# Antibody Fv mutants against a YbgC/YbaW family acyl-CoA thioester hydrolase

The target is a YbgC/YbaW family acyl-CoA thioester hydrolase from Pseudomonadota.

Target sequence: MARKFRTSLDIRWGDLDAFNHVSNVAYLRYIEECRAQWMDSVPSHWQGPETGPVVANININYRQAIVWPARIEVSLKPLSPGRSSIKLEHEIRALDAEGRVGELYADATSTLVWIDKKSGESVPLPVSIRELAAAED

Starting Fv, numbered sequentially along each chain: VH: QVQLVQSGAEVKKPGASVKVSCKASGYTFTSYFMHWVRQAPGQGLEWMGYIFLVIGFTKYNEKFKGKATMTSDTSASTAYMELSSLRSDDTAVYYCARFDPDDETMDYWGQGTTVTVSS VL: DIVMTQSPSTLSASVGDRVTITCKASQSVYNFLAWYQQKPGKAPKLLISDAKTLQSGVPSRFSGSGSGTEFTLTISSLQPDDFATYFCQQQEKYPFTFGQGTKLEIK

In silico complex, binder last:
């Protein structure tokens, strides 16, 4: 089973919409942050001057509203990598004062495609990303 | 329902150009690649290249550089392939095919456009 | 370019037969190989991706196997609807080349 990557975040006042709930866009920013930390958890080979990832799609289900103040856990689980692409599963969950993970706020999937920055052609995943995705618990 | 509908058959003289269209429906056009494949009469399939619609970048099979130009109109969910300086050996059926980056498959194909080049 | 060589070029078989089509790559393509079915006057239809992953809606009598340089498409019990030409395609290295095709004719 692929290793699940986790990070925690405090909800910011500025994340709220007019209904005093975290805006739908903010959920995507939390997912992006977790993904960036996941990729950065290995030596800096996941992006270089010549290649890097683009997000081809993201699908998100909003299960429950998040109200301020709150602390959340954002998690990411890589699925089987392809030649140039990798699909990721994401969860956003409540995190209590004792660090226990609680209710599901949202779940999502996303697909990254590695490209050559100059030509835009899809290229094989960096070895470091492939190894990170193959890591198991 | 995913569907790719291509423009109709074309008859051209040597030296002319042709622009084949591929209109997509039933999915988010800009989240995918569009590949182009040709099939000369009685022959097999030949990969021509793609346009990666997320960022608008193209990759050509070197054999078709200078011959083919792949573009898109995202507001119309339509991919195009233009063939220039047509010759009799450009006579073929030309297919568009969606490439899904999620599982790396050419999962849906257009019906094909027959281009005939004769004097 | 990676050359994909299919064998046989033409295959005659009866309904109910087990049919095997082979695709050889001139260098390793790992598991990045697809199989397509094409009937006369129609676009190709994807059957198998990643060497062995059966596509939705494709009958379970179709299967794929192999890795590296040698791949096999198998039809376990041939049906009349299986009359077609079959193509393999590698997706490891540009250009994404196809095999020359195998025409399956039903006796």
């Amino acid at each position: 089973m692929a290793r699940k990557f986790r990070t925690s975040l405090d909800i910011r006042w500025g994340d709220l919409d007019a209904f005093n709930h975290v805006s739908n866009v903010a959920y995507l920013r939390y997912i992006e942050e977790c993904r960036a930390q996941w990729m950065d958890s290995v030596p800096s080979h996941w992006q270089g001057p010549e290649t890097g990832p683009v997000v081809a799609n993201i699908n998100i289900n909003y299960r429950q509203a998040i109200v301020w103040p709150a602390r959340i856990e954002v998690s990411l689980k890589p699925l089987s990598p392809g030649r140039s692409s990798i699909k990721l599963e994401h969860e956003i969950r409540a995190l209590d004062a004792e660090g226990r993970v609680g209710e599901l706020y949202a779940d999502a999937t996303s697909t990254l495609v590695w490209i050559d920055k100059k030509s835009g052609e899809s290229v094989p995943l960096p070895v470091s990303i492939r190894e990170l995705a193959a890591a198991e618990d | 329902q995913v569907q790719l509908v291509q423009s109709g058959a074309e008859v051209k003289k040597p030296g002319a150009s042709v622009k084949v269209s591929c209109k997509a429906s039933g999915y988010t056009f800009t989240s995918y690649f569009m590949h182009w494949v040709r099939q000369a009469p009685g022959q097999g399939l030949e990969w021509m290249g793609y346009i990666f619609l997320v960022i608008g970048f193209t990759k050509y099979n070197e054999k078709f550089k200078g011959k083919a130009t792949m573009t898109s109109d995202t507001s119309a969910s339509t991919a195009y392939m233009e063939l220039s300086s047509l010759r009799s050996d450009d006579t073929a059926v030309y297919y568009c095919a969606r490439f899904d980056p999620d599982d790396e498959t050419m999962d849906y194909w257009g019906q094909g456009t027959t281009v005939t080049v004769s004097s | 370019d990676i050359v994909m060589t299919q064998s046989p070029s033409t295959l005659s078989a009866s309904v109910g037969d087990r049919v095997t089509i082979t695709c050889k790559a001139s260098q390793s393509v790992y598991n990045f190989l697809a199989w397509y079915q094409q009937k006369p006057g129609k676009a190709p239809k994807l059957l198998i991706s990643d060497a062995k992953t059966l596509q939705s809606g494709v009958p379970s009598r179709f299967s794929g196997s192999g890795s590296g340089t040698e791949f096999t498409l198998t039809i376990s019990s041939l049906q009349p609807d299986d009359f077609a030409t079959y193509f393999c395609q590698q997706q490891e290295k540009y250009p994404f080349t196809f095999g020359q095709g195998t025409k399956l004719e039903i006796k």

All structures and effects on binding described here are computational predictions, not laboratory measurements.

## 1. Light-chain p.Gln91Arg

With the starting Fv as the template, light-chain p.Gln91Arg in CDR-L3 is expected to help binding. Gln91 only grazes the target loop residue Arg83, whereas Arg91 forms a hydrogen bond to it. Because that bond uses the light-chain backbone, the new side chain may act indirectly, by adjusting how CDR-L3 sits. This mutant becomes the template.

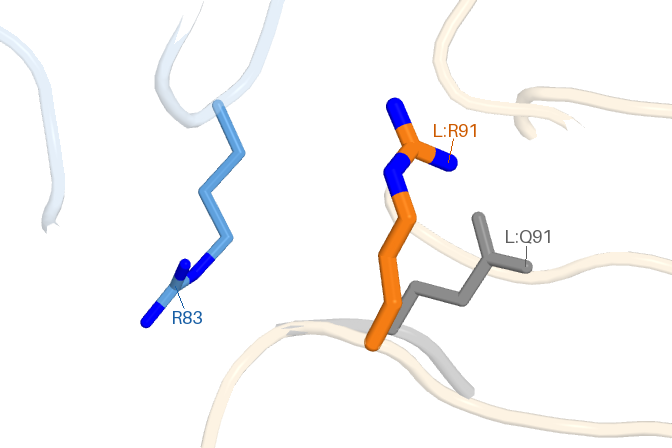
Light-chain p.Gln91Arg beside target Arg83, with the old side chain in gray, the new one in orange and the target in blue. These views use one predicted model apiece and draw its polar contacts as dashes; the description keeps to bonds found in a majority of the models.

## 2. Heavy-chain p.Phe33Tyr

Heavy-chain p.Phe33Tyr, in CDR-H1, is expected to hurt binding severely. In the template, Phe33 rests against Ser122 in a target loop; with tyrosine, the Fv has no reliable placement on the target. The only addition is a hydroxyl, which suggests that the ring's surroundings cannot accommodate extra size or polarity. Phe33 is retained.

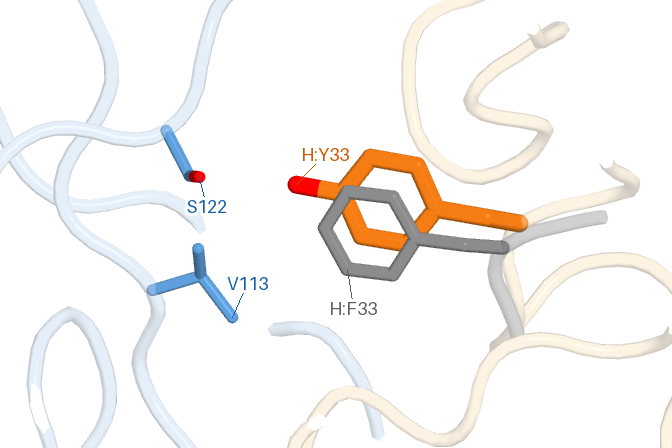
Heavy-chain p.Phe33Tyr with target Val113 and Ser122.

## 3. Heavy-chain p.Glu104Ser

In CDR-H3, heavy-chain p.Glu104Ser is expected to hurt greatly. Glu104 lies against target Gly82, Arg83 and Ser85, and hydrogen-bonds to the backbone of Arg83, Ser84 and Ser85 as well as to the Ser85 side chain. The mutant yields no dependable complex. A carboxylate suits a loop that offers backbone amides and a hydroxyl, and the short, neutral serine probably cannot reproduce this network. The template is unchanged.

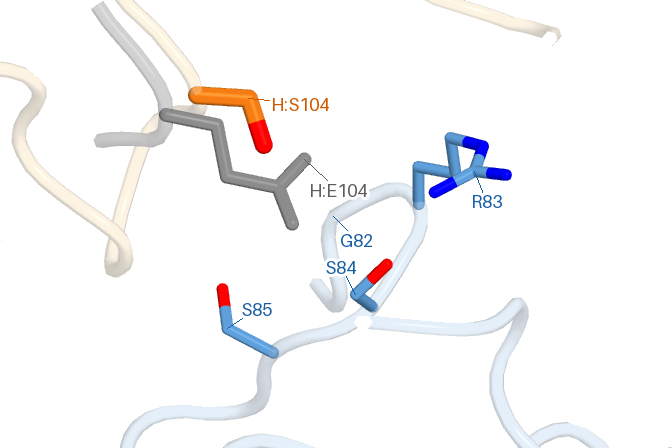
Heavy-chain p.Glu104Ser, overlaid on the template's pose, with target Gly82, Arg83, Ser84 and Ser85.

## 4. Light-chain p.Phe32Ser

The CDR-L1 mutation, light-chain p.Phe32Ser, is expected to hurt by a wide margin. Phe32 covers target Gly82 and Arg83, and with serine in its place the binding mode becomes uncertain. An aromatic ring offers a broad surface to a glycine backbone and a long arginine side chain, and losing that surface is the likely cause. The mutation is dropped.

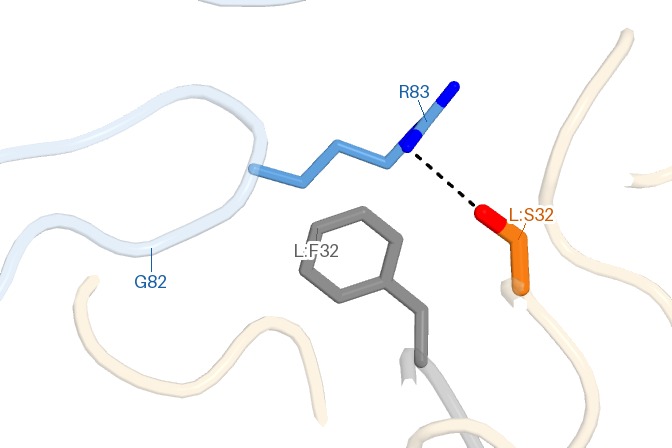
Light-chain p.Phe32Ser next to target Gly82 and Arg83.

## 5. Heavy-chain p.Phe52Tyr

Adding a hydroxyl through heavy-chain p.Phe52Tyr, in CDR-H2, is expected to hurt badly. Phe52 sits on Val54, Val113 and Ile115, a hydrophobic patch on the target's strands. No convincing bound arrangement emerges for tyrosine, perhaps because its hydroxyl would be buried among side chains that cannot hydrogen-bond to it. The template keeps Phe52.

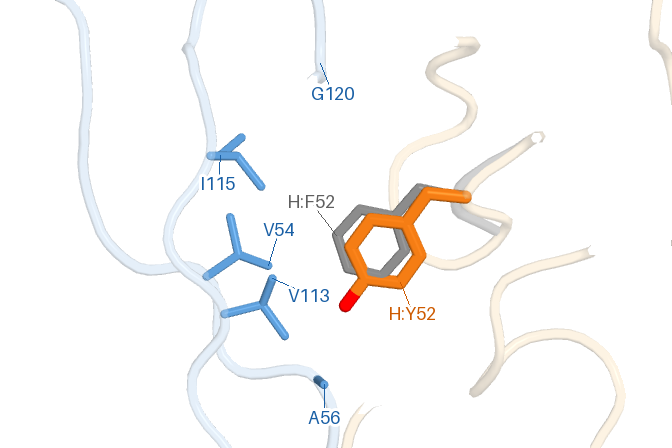
Heavy-chain p.Phe52Tyr among target Val54, Ala56, Val113, Ile115 and Gly120.

## 6. Heavy-chain p.Phe52Trp

At the same position, heavy-chain p.Phe52Trp is also expected to hurt severely. The fit of phenylalanine against target Val54, Val113 and Ile115 gives way to a poorly defined complex. Tryptophan is aromatic and largely nonpolar, so the difficulty may be the size and shape of its indole ring. This mutant is set aside.

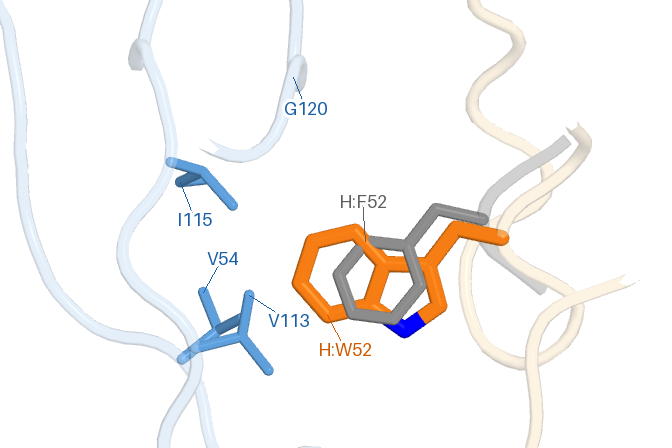
Heavy-chain p.Phe52Trp with target Val54, Val113, Ile115 and Gly120.

## 7. Heavy-chain p.Phe33Trp

Heavy-chain p.Phe33Trp enlarges the CDR-H1 ring and is expected to hurt greatly. Where Phe33 meets target Ser122, no trustworthy contacts can be assigned to tryptophan, since the whole docking is in doubt. Tyrosine and tryptophan both add bulk and a polar group, so either property could be responsible. Phe33 stays.

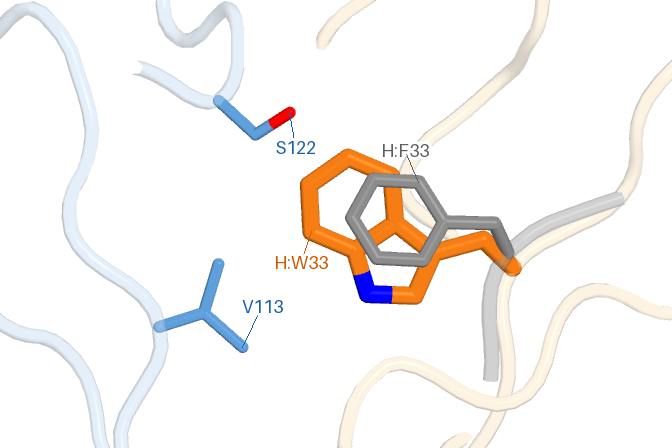
Heavy-chain p.Phe33Trp, overlaid on the template's pose, with target Val113 and Ser122.

## 8. Light-chain p.Lys93Asp

A charge reversal in CDR-L3, light-chain p.Lys93Asp, is expected to help. Lys93 has no persistent contact with the target, while Asp93 brushes target Arg83. The contact is marginal and no salt bridge is modelled, so the gain plausibly comes from longer-range electrostatics, with a negative charge replacing a positive one near the arginine. The template now carries light-chain p.Gln91Arg + p.Lys93Asp.

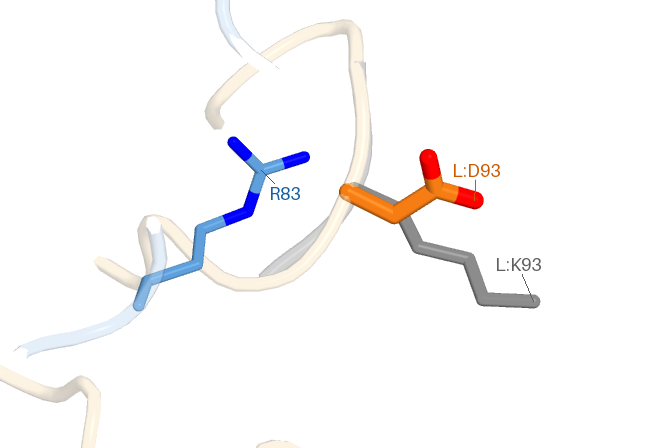
Light-chain p.Lys93Asp near target Arg83.

## 9. Heavy-chain p.Tyr50Arg

Within CDR-H2, heavy-chain p.Tyr50Arg is expected to hurt sharply. In the template, Tyr50 hydrogen-bonds to both the backbone and the side chain of target Ser122. The arginine mutant cannot be positioned with confidence. Although arginine can donate hydrogen bonds, its flexible, charged side chain is probably a poor substitute for a hydroxyl held on a rigid ring. Tyr50 is kept.

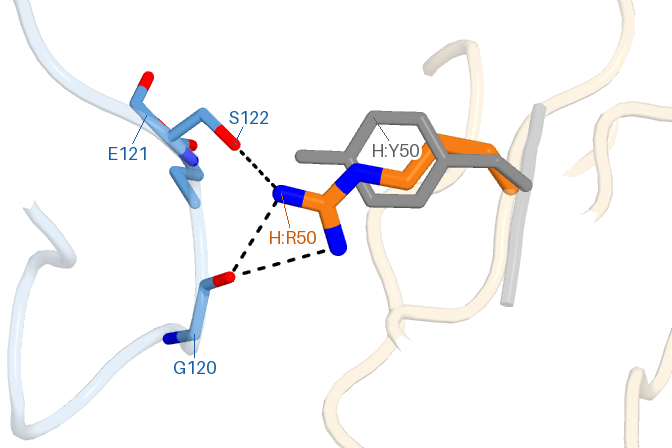
Heavy-chain p.Tyr50Arg with target Gly120, Glu121 and Ser122.

## 10. Light-chain p.Asp93Gln

Light-chain p.Asp93Gln, which removes a charge from CDR-L3, is expected to hurt. Aspartate and glutamine both make only glancing contact with target Arg83, so the contacts do not separate them. Aspartate does, however, outperform both positive lysine and neutral glutamine, consistent with a benefit from negative charge here. Asp93 remains in the template.

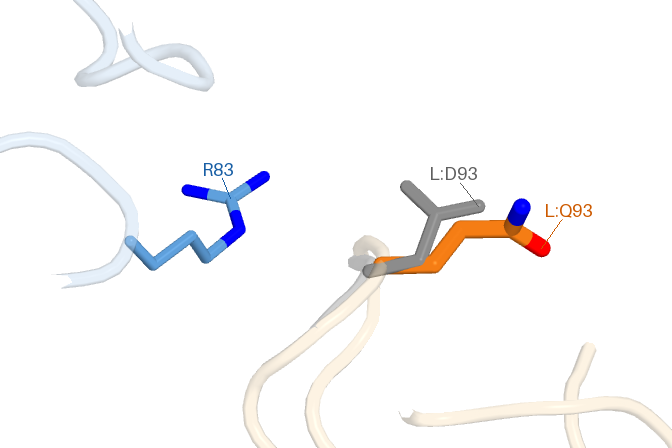
Light-chain p.Asp93Gln near target Arg83.

## 11. Heavy-chain p.Tyr50Lys

Introducing lysine into CDR-H2 by heavy-chain p.Tyr50Lys is expected to hurt severely. The hydroxyl that bonds to target Ser122 is removed, and the prediction settles on no credible complex. Neither lysine nor arginine appears to profit from the nearby acidic target residue Glu121, which suggests that the geometry of tyrosine matters more than an added positive charge. The mutation is not carried forward.

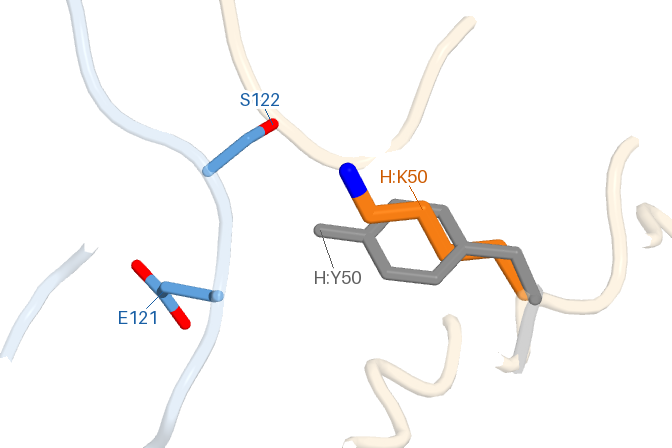
Heavy-chain p.Tyr50Lys, overlaid on the template's pose, with target Glu121 and Ser122.

## 12. Heavy-chain p.Phe52Leu

An aliphatic replacement in CDR-H2, heavy-chain p.Phe52Leu, is expected to hurt greatly. Leucine is chemically compatible with target Val54, Val113 and Ile115, the partners of Phe52, yet the mutant has no well-defined binding mode. Hydrophobicity alone therefore seems insufficient. Together with the tyrosine and tryptophan mutants, this points to a need for a flat, nonpolar ring of a particular size. Phe52 is again retained.

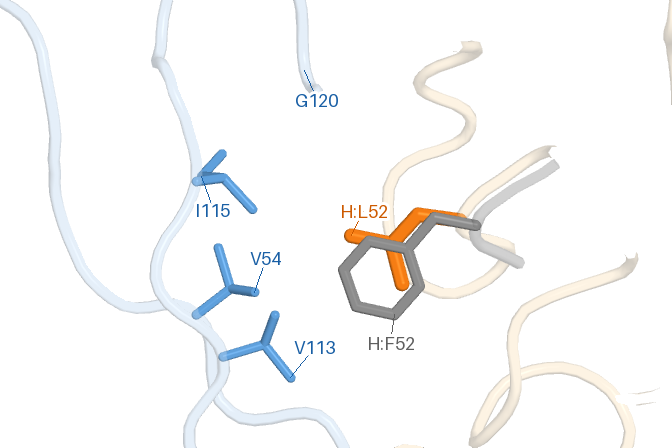
Heavy-chain p.Phe52Leu with target Val54, Val113, Ile115 and Gly120.

## 13. Heavy-chain p.Glu104Ser

Repeated on the template that now includes light-chain Asp93, heavy-chain p.Glu104Ser is still expected to hurt badly. The glutamate that grips the target from Gly82 to Ser85 is lost, and the complex is once more uncertain. The added acid near target Arg83 apparently cannot compensate for these direct hydrogen bonds. Glu104 stays.

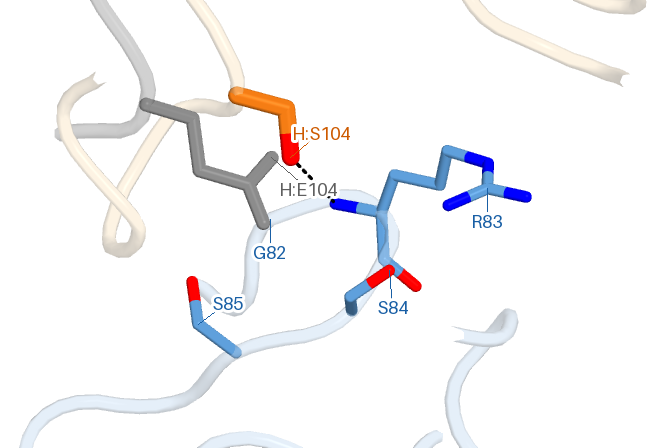
Heavy-chain p.Glu104Ser beside target Gly82, Arg83, Ser84 and Ser85.

## 14. Heavy-chain p.Glu104Lys

Reversing this CDR-H3 charge with heavy-chain p.Glu104Lys is expected to hurt severely. The hydrogen bonds from Glu104 to target Arg83, Ser84 and Ser85 are replaced by no reliable interface. Lysine has the reach that serine lacks, but its charged amine cannot accept hydrogen bonds and may repel Arg83. The position seems to require both length and an acceptor group, and the template is left as it is.

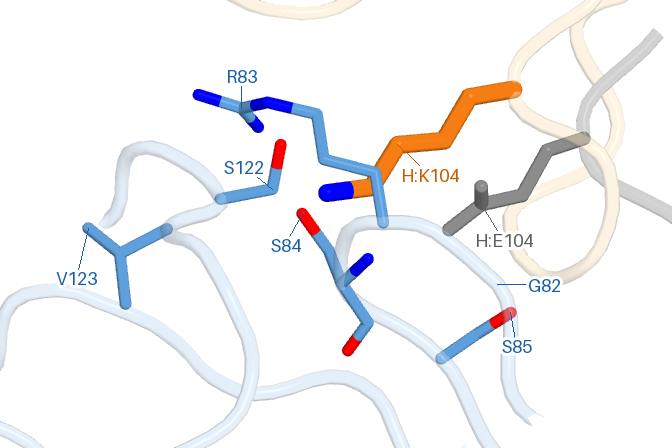
Heavy-chain p.Glu104Lys, overlaid on the template's pose, with target Gly82 to Ser85, Ser122 and Val123.

## 15. Heavy-chain p.Phe57Ala

Heavy-chain p.Phe57Ala removes a ring from CDR-H2 and is expected to help. Phe57 leans on target Ser119 and Gly120, whereas Ala57 keeps only the Gly120 contact. Elsewhere, light-chain Tyr94 stops packing against target Glu121. These losses do not explain the gain, although a smaller residue might let CDR-H2 settle more comfortably against the target loop. The mutation joins the template.

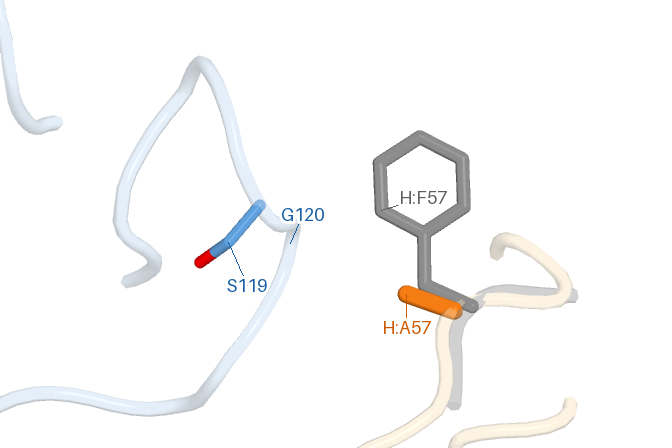
Heavy-chain p.Phe57Ala beside target Ser119 and Gly120.

## Final design and target preferences

The best design combines heavy-chain p.Phe57Ala with light-chain p.Gln91Arg + p.Lys93Asp. Together these mutations are expected to help greatly relative to the starting Fv, and the interface is predicted with confidence.

Final Fv: VH: QVQLVQSGAEVKKPGASVKVSCKASGYTFTSYFMHWVRQAPGQGLEWMGYIFLVIGATKYNEKFKGKATMTSDTSASTAYMELSSLRSDDTAVYYCARFDPDDETMDYWGQGTTVTVSS VL: DIVMTQSPSTLSASVGDRVTITCKASQSVYNFLAWYQQKPGKAPKLLISDAKTLQSGVPSRFSGSGSGTEFTLTISSLQPDDFATYFCQQREDYPFTFGQGTKLEIK

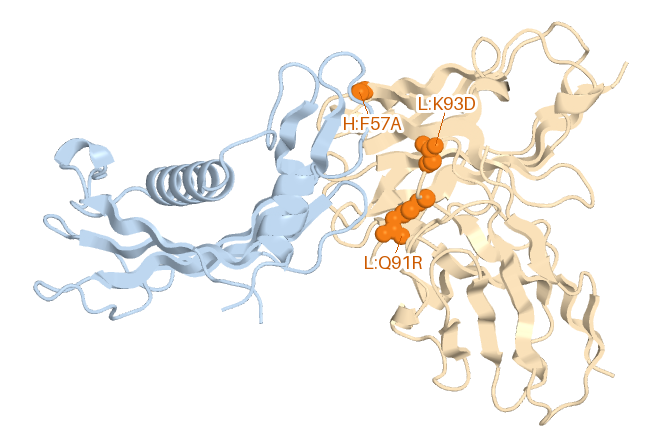
The final complex, with the target in pale blue, the Fv in pale orange and the side chains that differ from the start as orange spheres.

On the target's hydrophobic strand patch of Val54, Val113 and Ile115, the predictions favor phenylalanine at heavy-chain position 52 over tyrosine, tryptophan or leucine. Heavy-chain Val54 and Ile55 extend the nonpolar contact to target Ala56 and Ile115. Hydrogen bonds link heavy-chain Ser31 to the target Ala56 backbone, the heavy-chain Pro101 backbone to target Ser85, and heavy-chain Asp102 to target Asn57 and Thr111. No mutant tests these supporting residues.

Along target Gly82 to Ser85, the favored partners are a long acidic side chain, heavy-chain Glu104, and an aromatic cover, light-chain Phe32. Target Arg83 also bonds to the backbone of light-chain Arg91 and Glu92. Arginine is preferred to glutamine at light-chain position 91, and aspartate to lysine or glutamine at 93.

At the target loop from Ser119 to Ser122, the predictions favor heavy-chain Phe33 for packing, heavy-chain Tyr50 for hydrogen bonding and a small alanine at heavy-chain position 57. Light-chain Tyr94 also bonds to target Ser122, and heavy-chain Lys59 forms a salt bridge with target Glu121, though neither is varied. The changes the predictions most disfavor are enlarging heavy-chain Phe33, reshaping heavy-chain Phe52, placing basic residues at heavy-chain positions 50 or 104, and shortening heavy-chain Glu104 or light-chain Phe32 to serine.